The target is a dinitrogenase iron-molybdenum cofactor biosynthesis domain-containing protein from Gammaproteobacteria.

Target sequence: MELPDVERIGFGVIADKDEHAPVFSHSDRFWIVDLKRRKEVIWSEYRDNPYVQTCKEKYPNPSAIGDHPCDEELEIYRKIGEMLKDCKYVSGQNFGNYAADALEAAGTEAMMNFSHQPQEWVDSLIEARGYAGYRD

Starting minibinder sequence: SPGFSRRHKSYAYKIVKILDTYPVGEAVERILKMIEEVAKESEELGDMLLVFLVSELRRRAKQ

Computed backbone of the complex, before any changes:
Amino acid sequence: MELPDVERIGFGVIADKDEHAPVFSHSDRFWIVDLKRRKEVIWSEYRDNPYVQTCKEKYPNPSAIGDHPCDEELEIYRKIGEMLKDCKYVSGQNFGNYAADALEAAGTEAMMNFSHQPQEWVDSLIEARGYAGYRD
Amino acid sequence: SPGFSRRHKSYAYKIVKILDTYPVGEAVERILKMIEEVAKESEELGDMLLVFLVSELRRRAKQ
């Protein structure tokens, strides 16, 4: 497989890049990373989640378990997807099914990272390059 | 568990099962062969499963 020159990855985080939010839609911010050839981070930024307060107050449970999200909740997920549609992958700890659906509809893909914090998963992406036989 | 998407969930479970069943060297060999076959149909899915394998090995090394 040929690696793209740059891969963009989003992370749902609490405060900063050190920790995933337990529920993706409750992220304070999204940490966006540009990874060059699976070798190094060459750029990053944070994007504020303008819906974090609403999600924590009105939609405290991930919508995966027996819930029927109302139109407002679904529109929030769609908007978050729009904010992150430039990402190849979006990492979080716990995604509701409807949040994951919205990310897929926006052209990205939810990566459920229950045991890895953001940097640990970045490090895994870099290390996997050696197993895939990719070259500089 | 390490990062996986909904579309490769069943493969991620298979990887964990193989790692639990065989010595690590043999397990990795079996998993890499499975990933190679998956990659023939979807290079991207094969890539994501390889990342999952590496992530899981790193997780186990910390325990």

All structures and effects on binding described here are computed, and none has been tested by experiment.

## Tyr13 to Leu

Mutating binder Tyr13 to Leu is predicted to be tolerated, and the starting design remains the parent. Neither residue at this helix 1 position keeps a consistent contact with the target, which probably explains the indifference.

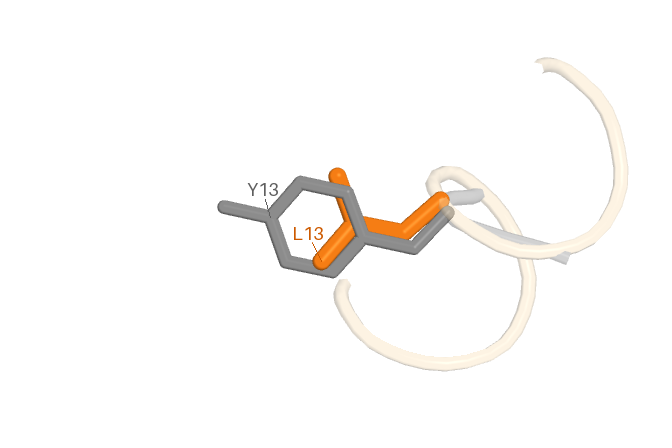
Tyr13 to Leu, with the old side chain gray and the new one orange; target residues, blue in close-ups, are too distant to appear here. Throughout, dashed lines are the polar contacts of just the one model drawn; the text goes by what most predictions agree on, which may be fewer bonds.

## Arg7 to Lys

Arg7 to Lys, in helix 1, is favored by the calculation and enters the parent. Arginine forms a salt bridge with target Glu109, whereas lysine only rests against that residue. The contacts do not explain the gain.

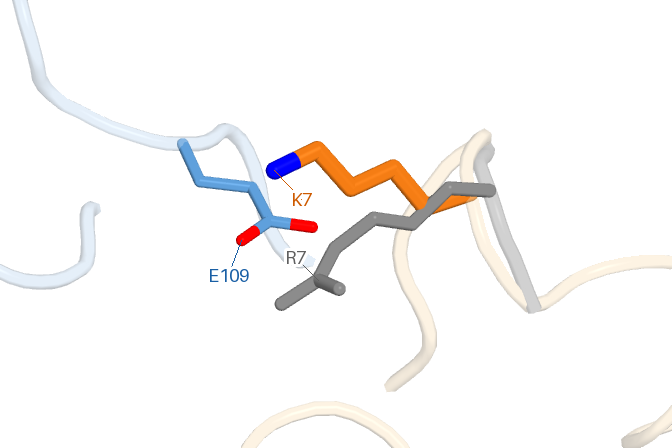
Arg7 to Lys beside target Glu109.

## Met48 to Gln

With Met48 to Gln, the modelled interaction gets weaker, so methionine stays. In helix 3, Met48 lies against target Tyr89. Glutamine also reaches target Met111, but the binder shifts and its Ser1 loses hydrogen bonds to target Phe114 and Ser115. A polar amide may be poorly suited to this hydrophobic patch.

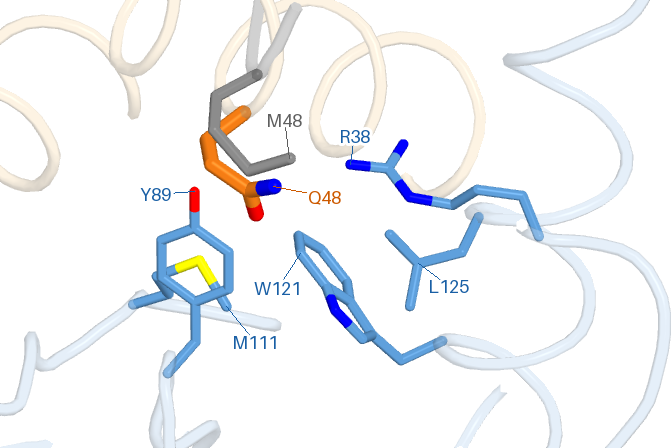
Met48 to Gln among target Arg38, Tyr89, Met111, Trp121 and Leu125.

## Arg58 to Asn

Arg58 to Asn is predicted to diminish binding and is discarded. The arginine extends from helix 3 across target Ser124 and pairs with target Asp123 and Glu127. Asparagine offers only a hydrogen bond to Glu127, and binder Arg59 also loses packing. This acidic patch seems to reward length and positive charge.

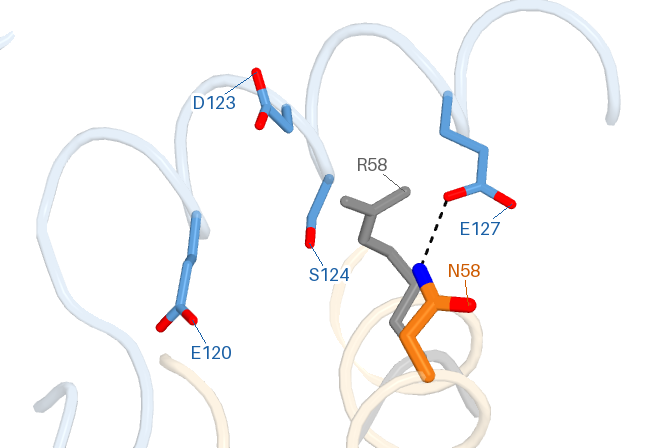
Arg58 to Asn with target Glu120, Asp123, Ser124 and Glu127.

## Glu43 to Met

The Glu43 to Met mutant is inferior by the score, leaving the parent unchanged. Both side chains reach from helix 3 to target Met1, so the contacts give no clear reason for the loss.

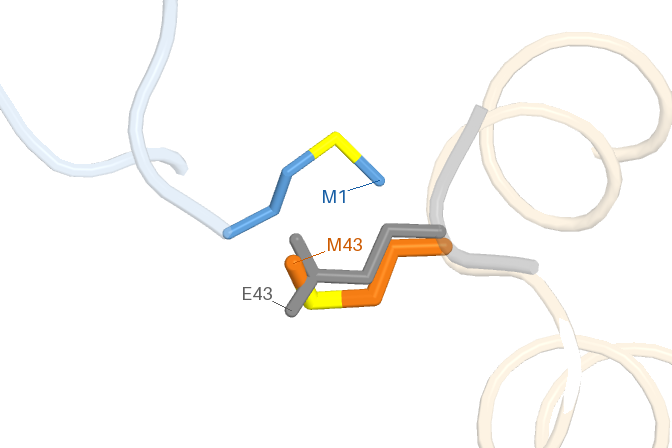
Glu43 to Met beside target Met1.

## Ser55 to Asp

Ser55 to Asp, in helix 3, is predicted to be severely damaging and is not retained. Aspartate, like serine, hydrogen-bonds with target His116 and Ser124, but binder Val51, Arg58 and Arg59 each lose some packing. A likely cost is partly burying a negative charge near the acidic target residue Glu120.

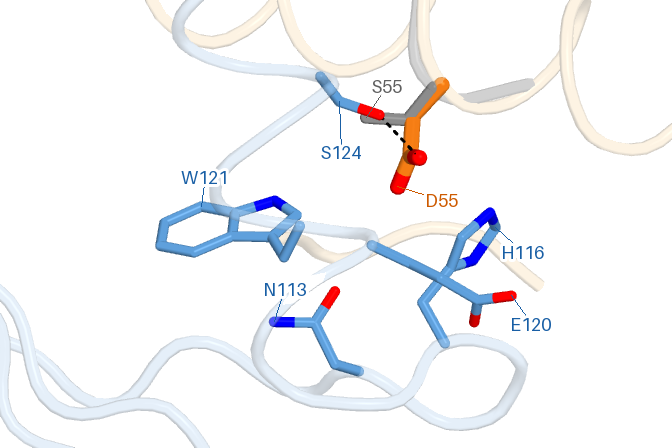
Ser55 to Asp among target His116, Glu120, Trp121 and Ser124.

## Lys7 to Pro

Lys7 to Pro leaves the modelled interaction about as strong, and the parent keeps lysine. Proline gives up the contact with target Glu109. The binder shifts, losing its Ser1 hydrogen bonds while bringing its Ala12 and Tyr13 against target Phe114. These changes may offset one another.

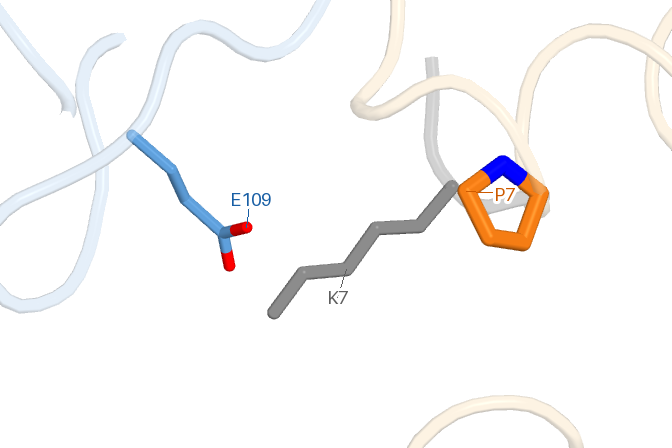
Lys7 to Pro near target Glu109.

## Ser55 to Asn

Ser55 to Asn is predicted to boost binding, and this mutant becomes the parent. Asparagine leaves target His116 but keeps the hydrogen bond to Ser124, adds others to Ser115 and the Glu120 backbone, and lies against Trp121. The binder also moves, losing its Ser1 hydrogen bonds as its Phe4 meets target Glu104, Glu109 and Met111.

Asparagine is about the size of aspartate, so their contrast points to charge as aspartate's liability. The gain over serine could come from either the local contacts or the repositioning.

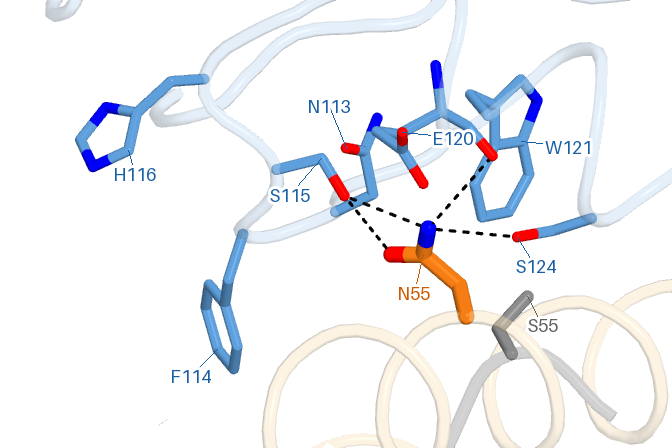
Ser55 to Asn with target Ser115, His116, Glu120, Trp121 and Ser124.

## Tyr13 to Trp

The calculation is indifferent to Tyr13 to Trp, so tyrosine remains. In the current parent, Tyr13 touches target Met112 and Phe114. Tryptophan meets the same residues, and its larger ring apparently adds little.

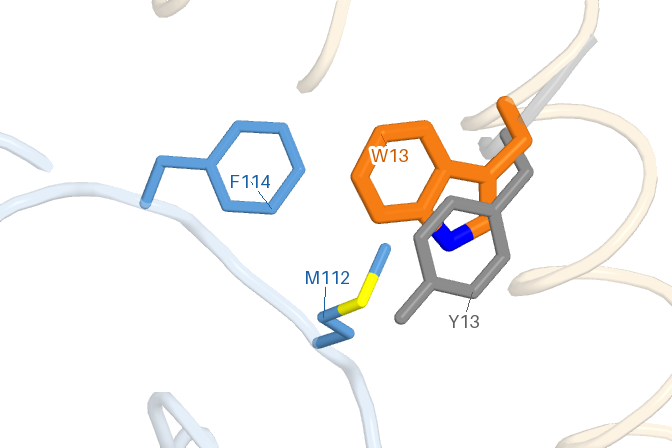
Tyr13 to Trp beside target Met112 and Phe114.

## His8 to Tyr

His8 to Tyr, in helix 1, is predicted to be advantageous and is carried forward. Tyrosine preserves histidine's packing against target Met111 and Met112 and adds a hydrogen bond to the Met112 backbone. The backbones of binder Ser1 and Gly3 also gain bonds to target Glu109 and Glu104, respectively, while binder Asn55 and Arg58 lose links to target Glu120. Better anchoring of the binder's N-terminal region plausibly outweighs those losses.

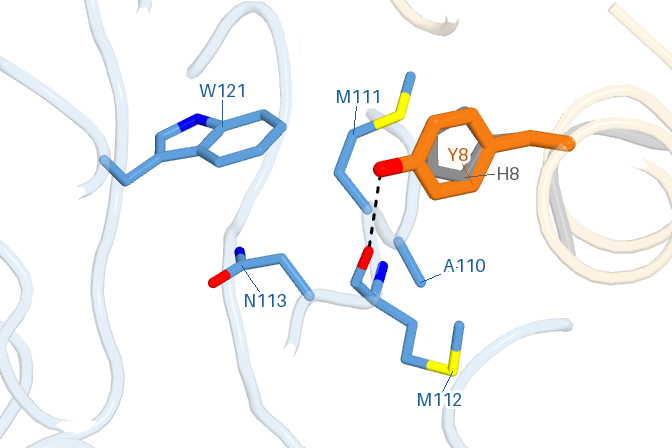
His8 to Tyr with target Ala110, Met111, Met112, Asn113 and Trp121.

## Glu44 to Gln

Glu44 to Gln is strongly disfavored by the calculation and is dropped. The glutamate, in helix 3, only grazes target Met1 and Lys88. Glutamine settles against target Tyr89 and Met111 and hydrogen-bonds to Glu109, but the binder shifts and its Ser1, Gly3 and Phe4 lose contacts. The charge may help set the binder's orientation despite making little direct contact.

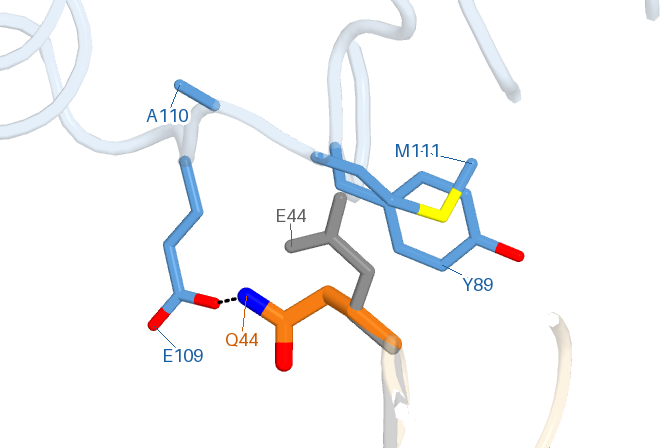
Glu44 to Gln near target Tyr89, Glu109 and Met111, with the old binder superimposed on the new pose.

## Gly3 to Asn

Gly3 to Asn, in the N-terminal loop, is about equal to the parent by the score and is not adopted. The hydrogen bond to target Glu104 survives, presumably because it uses the binder's backbone. Small gains and losses elsewhere appear to balance.

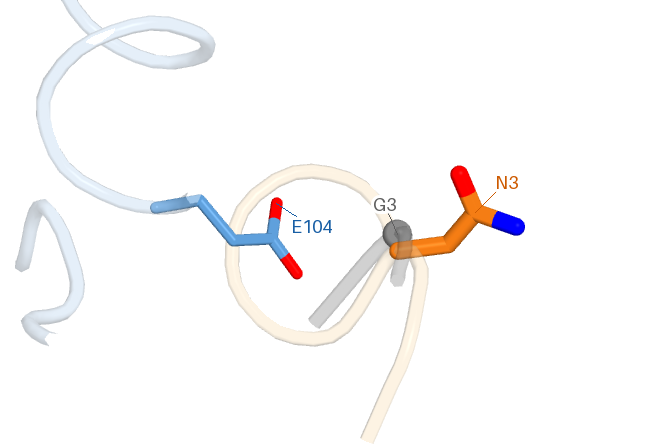
Gly3 to Asn beside target Glu104.

## Pro2 to Ala

In the same loop, Pro2 to Ala is predicted to be tolerated, and the parent stands. Proline only brushes target Glu104, whereas alanine, which has a backbone NH, hydrogen-bonds to it. Added loop flexibility may cancel the benefit.

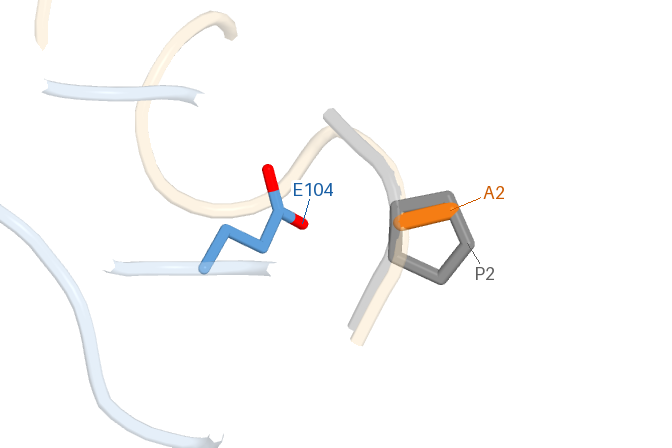
Pro2 to Ala beside target Glu104.

## Asn55 to Ala

Predicted binding is essentially unchanged by Asn55 to Ala, and asparagine is kept. Alanine loses the hydrogen bonds to target Ser115 and Ser124 and scarcely reaches Trp121. Those contacts thus seem dispensable in this parent, suggesting that the earlier gain over serine owes something to the binder's repositioning.

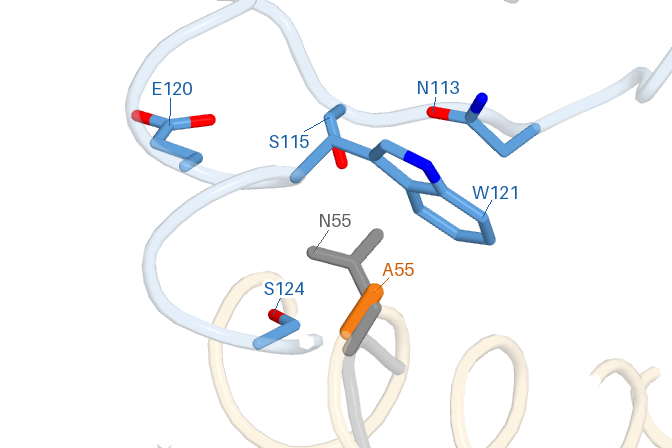
Asn55 to Ala among target Ser115, Trp121 and Ser124.

## Glu43 to His

Glu43 to His is predicted to be damaging, so glutamate stays. Histidine maintains the contact with target Met1, as methionine does. Since both replacements fare worse, the negative charge may matter, although no salt bridge is seen to support this.

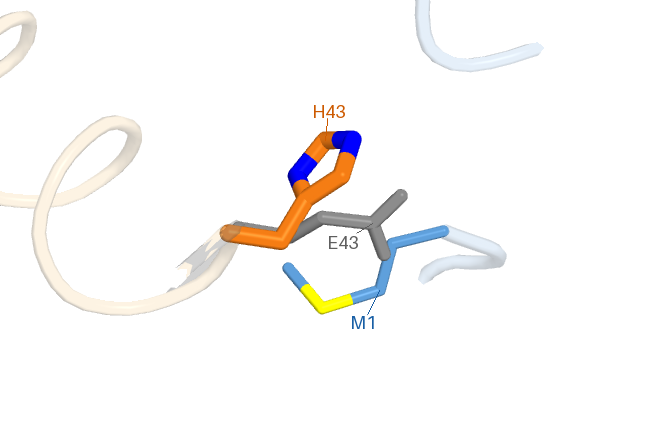
Glu43 to His beside target Met1.

## Glu44 to Ile

The modelled interaction weakens with Glu44 to Ile, and the mutant is set aside. Where glutamate has only marginal contacts, isoleucine lies against target Tyr89, Glu109 and Met111, and the binder docks differently. As with glutamine, removing the charge seems to permit a less favorable arrangement.

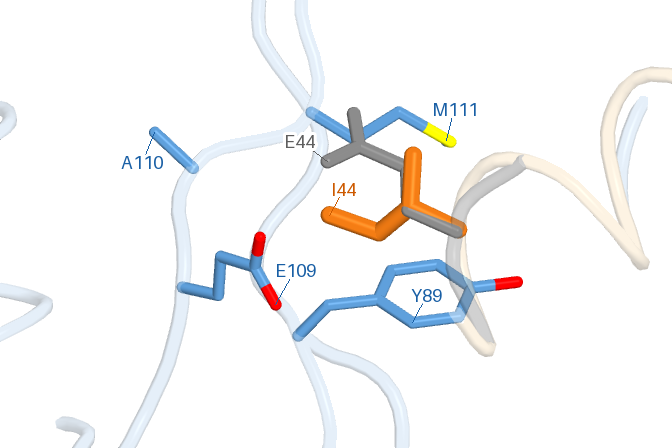
Glu44 to Ile near target Tyr89, Glu109 and Met111, with the old binder superimposed on the new pose.

## The final design

The best design carries Arg7 to Lys, His8 to Tyr and Ser55 to Asn. It is far superior to the start by the score, and its interface is predicted with confidence.

Final sequence: SPGFSRKYKSYAYKIVKILDTYPVGEAVERILKMIEEVAKESEELGDMLLVFLVNELRRRAKQ

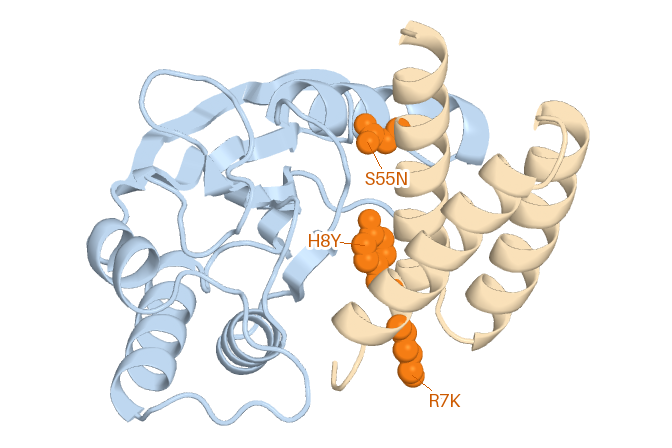
The final complex, with the target pale blue, the binder pale orange and side chains that differ from the start as orange spheres.

## What the predictions favor

The predictions favor a binder that engages this target through helices 1 and 3. In helix 1, Phe4, Ser5 and Tyr8 line the target strand from Glu109 to Met112, with position 8 best served by an aromatic residue that also bonds to the target backbone. Lysine is preferred to arginine at position 7, although proline does about as well. Positions 2, 3 and 13 accept the substitutions tried.

In helix 3, Met48, Leu50, Val51, Phe52 and Val54 form a hydrophobic face. Of these, only position 48 is probed by mutation, and it prefers methionine to glutamine. A long, positive side chain at position 58 suits target Asp123 and Glu127, while position 55 does best with neutral asparagine or alanine.

The calculations argue against aspartate at binder position 55, a short neutral residue at 58, and replacement of Glu43 or Glu44. At position 44 in particular, extra local contacts come with a displaced binder and weaker predicted binding.